Reading a minibinder interface on RimM

The target is ribosome maturation factor RimM from an Ignavibacteriales bacterium: MNDFYLIAKILSAGKDGFVKVRLVPGLNINLDSIKFLFVDFWEQKKAIELEESFNLKQSVFLKFKNFDDDRDISVFIGRNIFVSTNDFEKVVSDVFINQNLIGSKVYRGQDLLGTVTDYFETPANPVIEISEEGGTNFLIPYVDSVFEKIDAENKILILNSDFGIDDDED

The starting binder has 68 residues: SPAVRARNPLPVTSARGRRFVVKLSPKDLDYRVEAVALVQRGDRWRAVLFATRDGRPASLTRTAELLR

Computed backbone of the complex, before any changes:
């Protein structure tokens, strides 16, 4: 059922058979150790051998083996990229905590709720742990629709004012 | 993935095929669950539910129990 993890979307063709991709937000994964990626075709995931990957500035580029020209790679544009569960598990222990998020102040309206102290990558969505003054911690999903503002550079997160947090584990 | 109506216990299967049950209270049953993220710290599992009620988003954090 869930044998694959979504890691990226193919945005456009690059040069020399490379494709430009966008990683799932907050995902840190080292593709150098991964031999096969899976691309969805008509709800089938096809294993495609990864020949090369590199970063240029803040973009990620991938070259698939035997897909060398624009005609070959045109079928990839717009498609999602996955890794096998085994490959994700191998690199999850190497997935780095998003250091730009740690220490961020989290607000709802004018109320400071706490500070981000941890980050969890999960197949469903990332989760952040927030420590409020006084030692109580709570978890919220780190998804765009929950936040009015995400400013990780300035370490400020603002939740939507009507977002409920219902931690019933008292 | 389509939202599902909350129920108690809420069965959840992780991406790795592990089965969990999430314990909900009667007040939680009005939610429709959009996503469930399973988080482990030590020997404990928690479920962070992204859910809606009356069009309003919320996060519910509840105990998850790993089943064999």
């Amino acid at each position: 059922m869930n044998d694959f993890y979504l890691i990226a979307k193919i945005l456009s063709a690059g040069k020399d058979g490379f494709v430009k991709v966008r990683l799932v937000p907050g995902l840190n994964i080292n593709l150098d150790s991964i031999k096969f990626l899976f691309v969805d075709f008509w709800e089938q995931k096809k294993a495609i051998e990864l020949e090369e990957s590199f970063n240029l500035k803040q973009s990620v580029f991938l070259k698939f083996k035997n897909f060398d020209d624009d005609r070959d790679i045109s079928v990839f544009i717009g498609r999602n990229i996955f890794v096998s569960t085994n490959d994700f598990e191998k690199v999850v222990s190497d997935v780095f905590i998003n250091q730009n998020l740690i220490g961020s102040k989290v607000y709802r309206g004018q109320d400071l709720l706490g500070t981000v102290t941890d980050y969890f990558e999960t197949p469903a969505n990332p989760v952040i742990e927030i420590s409020e003054e006084g030692g109580t911690n709570f978890l919220i999903p780190y998804v765009d629709s929950v936040f009015e503002k995400i400013d990780a550079e300035n370490k400020i997160l603002i939740l939507n004012s009507d977002f409920g947090i219902d931690d019933d584990e008292d | 993935s389509p939202a599902v109506r909350a129920r108690n216990p809420l069965p959840v299967t992780s991406a790795r095929g592990r089965r969990f049950v999430v314990k909900l209270s009667p007040k939680d049953l009005d939610y429709r669950v959009e996503a469930v993220a399973l988080v482990q710290r030590g020997d404990r599992w928690r479920a962070v539910l992204f859910a809606t009620r009356d069009g309003r988003p919320a996060s519910l954090t509840r105990t998850a129990e790993l089943l064999r």

The site on the target combines a hydrophobic patch (F120, V127, L139, I140, P141), a loop from T122 to N125, and a stretch from D162 onward that is rich in acidic residues. The binder lays strands 3 and 4 over the patch and pairs strand 5, backbone to backbone, with G164 and D166.

All structures and outcomes here come from computation, and none has been measured. Each trial mutates the template, the best design so far. Residues numbered above 68 are the target's, and the rest are the binder's unless stated otherwise.

Problem 1. In strand 5, P57 rests against F163 and makes a backbone hydrogen bond with G164, while T63 has no steady contact. What follows from P57W with T63Y?

Solution. Binding is predicted to weaken sharply, and no reliable pose emerges. Tryptophan may crowd the strand pairing, though the tyrosine could also be responsible. The template stays.

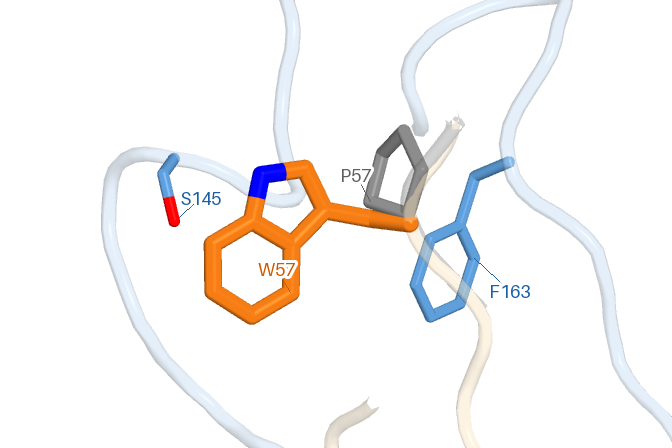
P57W on the template's pose near target S145 and F163, with the old side chain gray, the new one orange and target residues blue. These views use one predicted model apiece and draw its polar contacts as dashes; the text counts only contacts that most of the models share.

Problem 2. R41, in strand 3, forms salt bridges with D118 and E129. How does R41V fare?

Solution. It is a better predicted binder and becomes the template. Valine only grazes F120, E129 and L139, while R16 gains contacts with target L31 and D32. The salt bridges appear dispensable here, and valine's preference for strands may help.

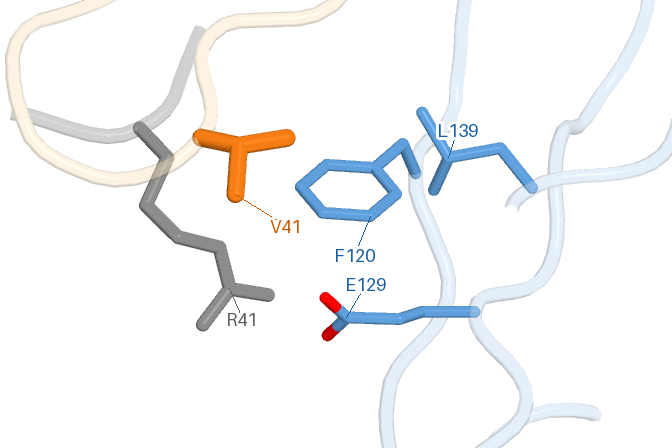
R41V beside target F120, E129 and L139, with the old binder overlaid on the new pose.

Problem 3. E34 in strand 3 has no steady contact, V41 skims the patch, and F50 in strand 4 lies against P141, V143 and V146. What do E34G, V41R and F50N do together?

Solution. The modelled interface improves, and all three carry forward. N50 keeps the P141 contact and hydrogen-bonds to N125. The restored R41 meets F120 and bridges to E129, T61 reaches L139, and G34 makes no steady contact. A polar partner for N125 may help, but no mutation is isolated.

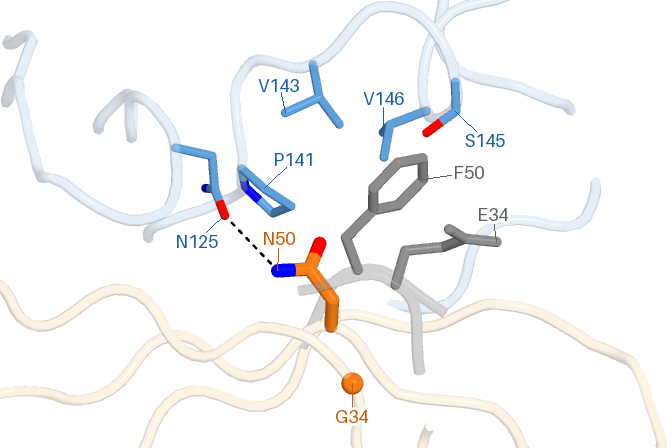
F50N and E34G, with target N125, P141, V143 and V146.

Problem 4. R41 touches F120 and pairs with E129. In strand 5, R56 brushes D162, and R62 engages D166 and D168. What is the effect of R41H, R56Q and R62Y?

Solution. The predicted loss is large, with no dependable pose, so the template is unchanged. Removing three positive charges opposite an acidic surface is a plausible cause, although the earlier valine shows that position 41 can do without one.

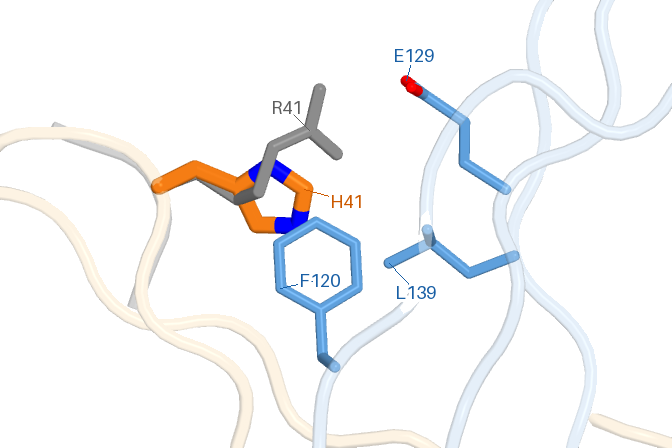
R41H on the template's pose, near target F120, E129 and L139.

Problem 5. R56 lies lightly against D162, P57 meets F163 and G164, and A58 touches G164. Where do R56H, P57I and A58R lead?

Solution. The modelled interaction gets much weaker, and the variant is dropped. The new residues keep the same partners, but the K27 salt bridge to D166 and the T61 contact with L139 disappear. Proline may help shape this strand, though the contacts leave the cause open.

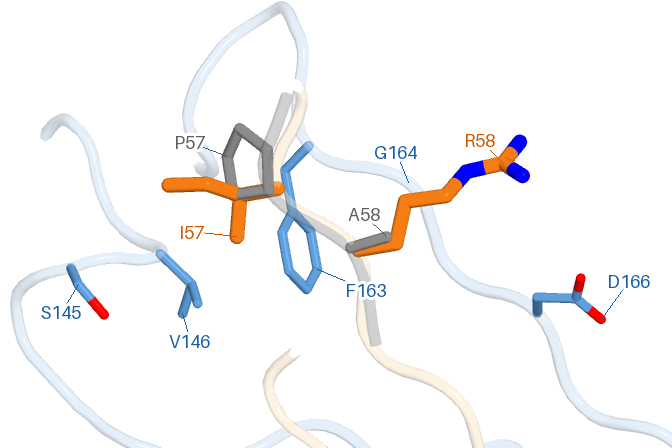
P57I and A58R near target F163, G164 and D166, with the old binder overlaid on the new pose.

Problem 6. T61, in strand 5, touches L139 and D167 and makes backbone hydrogen bonds with D166 and D168. What happens with T61A?

Solution. This is a far poorer predicted binder, so threonine stays. Alanine keeps the backbone bonds and the D167 contact but misses L139, and R41 leaves F120. Threonine's branched side chain probably both fills space and favors the extended backbone needed for pairing.

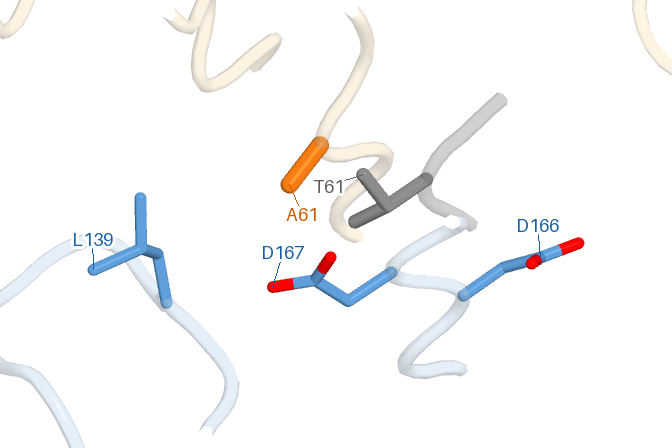
T61A with target L139, D166 and D167.

Problem 7. S14, in strand 1, has no steady contact. What does S14E do?

Solution. It brings a large predicted loss and is set aside. E14 finds no partner, the pose shifts, and both the A15 contact with P123 and the N50 hydrogen bond to N125 are lost. The effect seems indirect, and the contacts do not explain the shift.

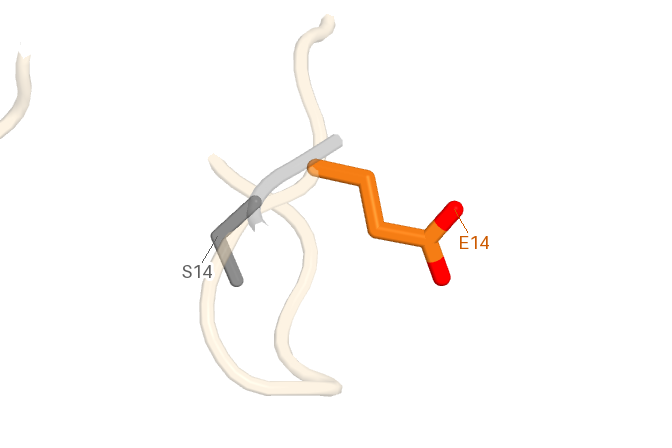
S14E with the old binder overlaid on the new pose, and no target residue near enough to draw.

Problem 8. Loop residue D43 has no steady contact, whereas T61 and R62 hold the D166 to D168 stretch. How do D43P, T61H and R62E fare?

Solution. The modelled interface deteriorates badly, leaving no trustworthy pose, and the template stands. Glutamate at 62 would face aspartates and likely repel them, but the threonine is also gone, so the causes cannot be separated.

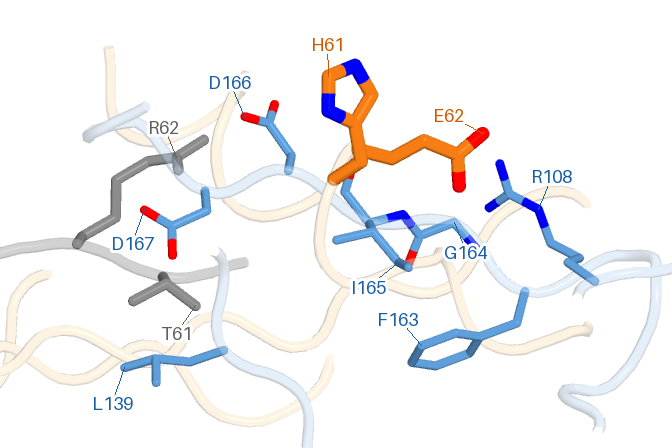
T61H and R62E on the template's pose, near target L139, D166 and D167.

Problem 9. In strand 3, V33 has no steady contact and A37 touches T122. In strand 4, R46 bridges to D167, D168 and E169. What comes of V33I, A37S and R46K?

Solution. Predicted binding falls steeply, and none is kept. The pose shifts, with S37 hydrogen-bonding to T122 and N125, K46 pairing with D170 instead, and I33 still without a partner. T61 loses L139 and its backbone bond to D168. The new hydrogen bonds apparently fail to offset a loosened grip on the acidic stretch.

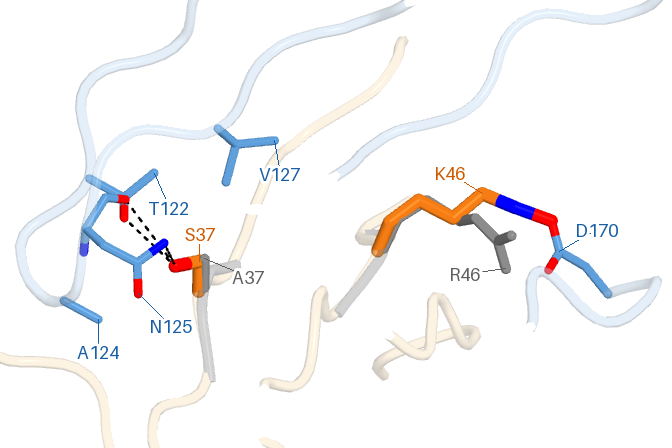
A37S and R46K near target T122, N125 and D170, with the old binder overlaid on the new pose.

Problem 10. Loop residue R16 now has no steady contact. In strand 3, A35 grazes N125 and V39 sits against F120 and V127. What results from R16S, A35V and V39A?

Solution. A much poorer predicted binder results, without a credible pose, and the template remains. Shrinking V39 may leave a hydrophobic gap, though the larger residue at 35 could matter too.

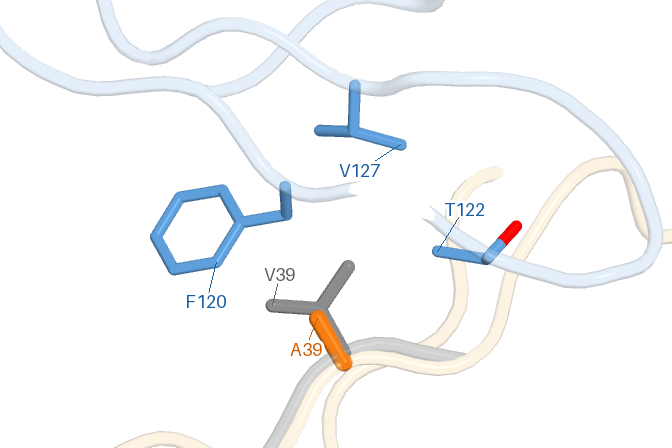
V39A on the template's pose, with target F120, T122 and V127.

Problem 11. Neither P11 nor S14, both in strand 1, has a steady contact. What is the effect of P11E with S14E?

Solution. The pair is predicted to strengthen binding and enters the template. E14 now rests against P123, while E11 has no steady partner. Since S14E alone did badly on the same template, P11E makes the difference in this setting, perhaps by letting the strand reposition E14. P11E alone is untested.

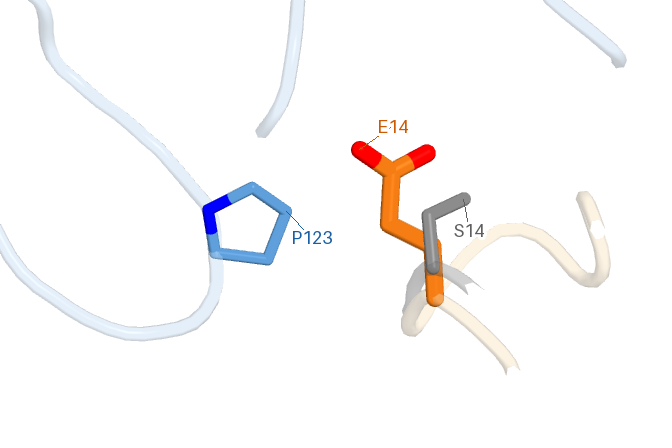
S14E beside target P123.

Problem 12. R18 in strand 2 has no steady contact, K27 in the helix pairs with D166, and R44 in strand 4 pairs with E169. How do R18A, K27W and R44L fare?

Solution. The modelled interaction gets weaker, so the template holds. None of the new residues has a steady contact. R16 gains P123 and R46 gains L139, but these seemingly do not repay the lost salt bridges.

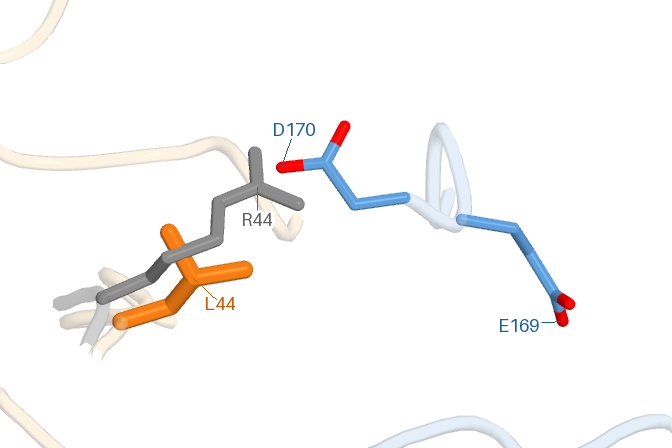
R44L near target E169 and D170.

Problem 13. E14 touches P123, and R18 has no steady partner. What do E14Q and R18D do?

Solution. They give a predicted loss and are not kept. Q14 still touches P123 and D18 remains unpartnered, so the contacts offer no explanation.

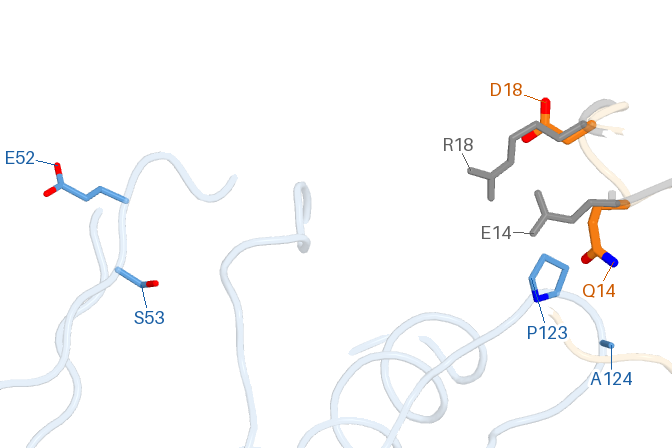
E14Q and R18D, with target E52, S53, P123 and A124.

Problem 14. A35 makes glancing contact with A124 and N125. What happens with A35L?

Solution. Binding is predicted to weaken greatly, and alanine stays. Leucine's contact is just as light, and E14 loses P123. Extra bulk may displace the target loop, which would also fit the earlier variant containing A35V.

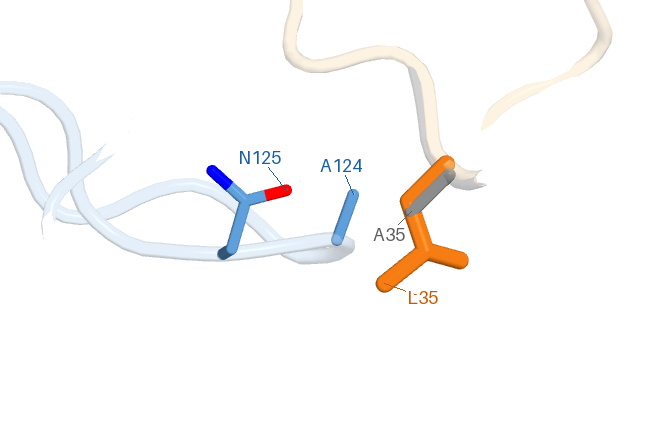
A35L beside target A124 and N125.

Problem 15. T63 brushes D168 and E169. How does T63S fare?

Solution. Predicted binding is essentially unchanged, and the template keeps threonine. Serine still brushes D168, suggesting that the methyl group contributes little at this edge.

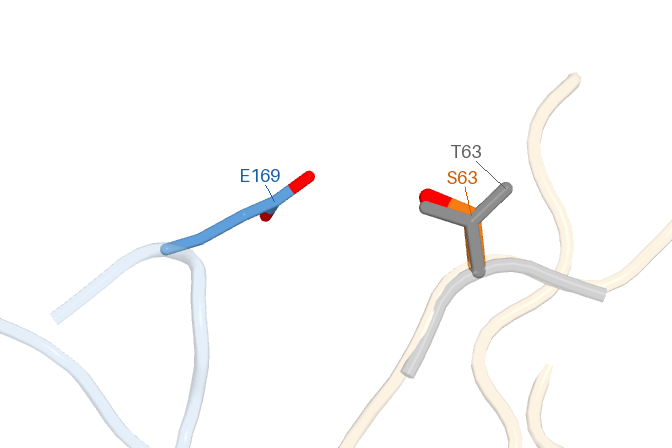
T63S near target E169.

Problem 16. Q40, in strand 3, grazes F120, while N50 hydrogen-bonds to N125 and touches P141. What follows from Q40E with N50L?

Solution. The modelled interface deteriorates severely, and both are discarded. L50 keeps P141 but cannot make the hydrogen bond, E40 has no steady contact, and E14 loses P123. The missing bond may matter, yet earlier templates managed with phenylalanine here, and Q40E adds negative charge near an acidic target.

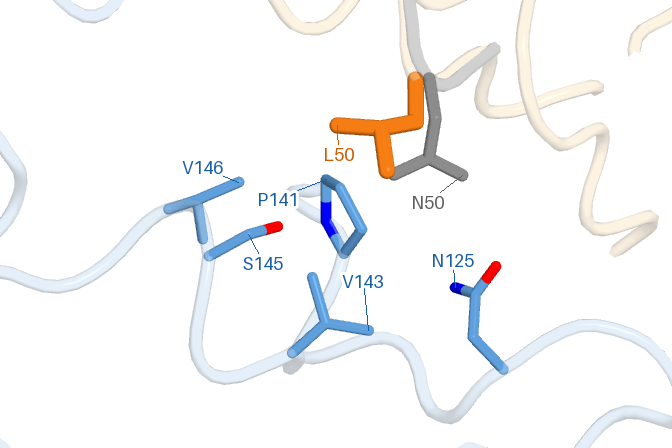
N50L with target N125, P141, V143 and V146.

Problem 17. R16 has no steady contact and A58 touches G164. S59, also in strand 5, meets P141 and F163 and pairs its backbone with G164 and D166. What comes of R16A, A58V and S59V?

Solution. The variant is a poorer predicted binder, and the template stays. Both valines add contact with I165 and the backbone bonds survive, but K27 loses D166 and V48 loses I140. A16 has no partner. The added bulk may prop the surfaces apart.

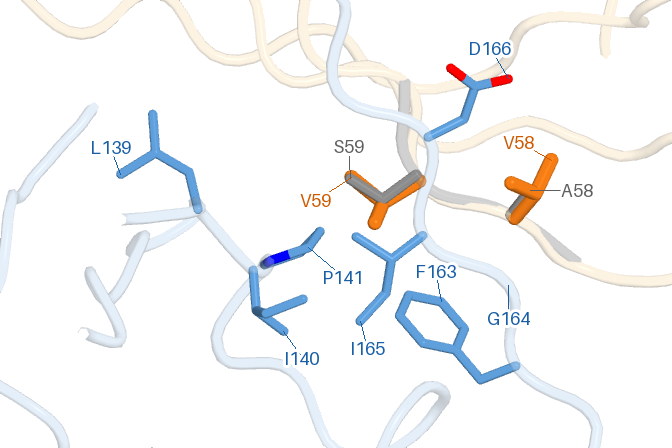
A58V and S59V near target P141, F163, G164 and I165, with the old binder overlaid on the new pose.

Problem 18. V39 nestles among F120, V127 and L139. What does V39R do?

Solution. The predicted loss is large, and no convincing pose remains, so valine stays. A long, charged side chain probably cannot fit this hydrophobic pocket. Together with the variant containing V39A, this suggests that both size and nonpolar character matter.

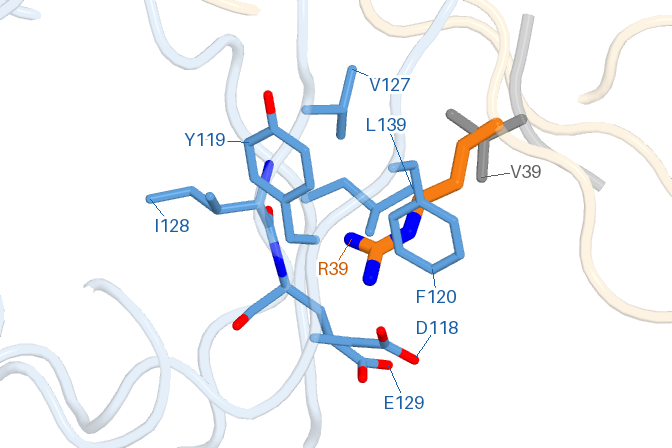
V39R on the template's pose, near target F120, V127 and L139.

The best design overall comes from trial 11 and carries P11E, S14E, E34G and F50N. It is a far better predicted binder than the start, and its interface is modelled with confidence.

Its sequence is: SPAVRARNPLEVTEARGRRFVVKLSPKDLDYRVGAVALVQRGDRWRAVLNATRDGRPASLTRTAELLR

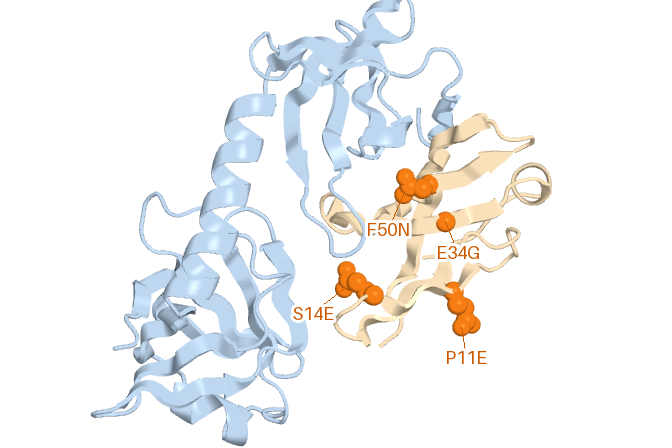
The final complex, with the target pale blue, the binder pale orange and side chains that differ from the start as orange spheres.

The predictions favor a binder that pairs strand 5 with target G164, D166 and D168, using compact residues at 57 to 59 and threonine at 61. They favor valine at 39 on the hydrophobic patch, alongside V48, which is never varied. Positive side chains at 27, 44, 46 and 62 complement the acidic stretch, although the evidence comes from combined mutations. Position 41 accepts arginine or valine, and 63 accepts threonine or serine.

Beside the target's T122 to N125 loop, the favored arrangement has alanines at 35 and 37, asparagine at 50, and E14 accompanied by E11. The models argue against charge at 39, bulk at 35, trimming 61 to alanine and, less certainly, enlarging 57 to 59 or stripping positive charge from the face opposite the acidic stretch.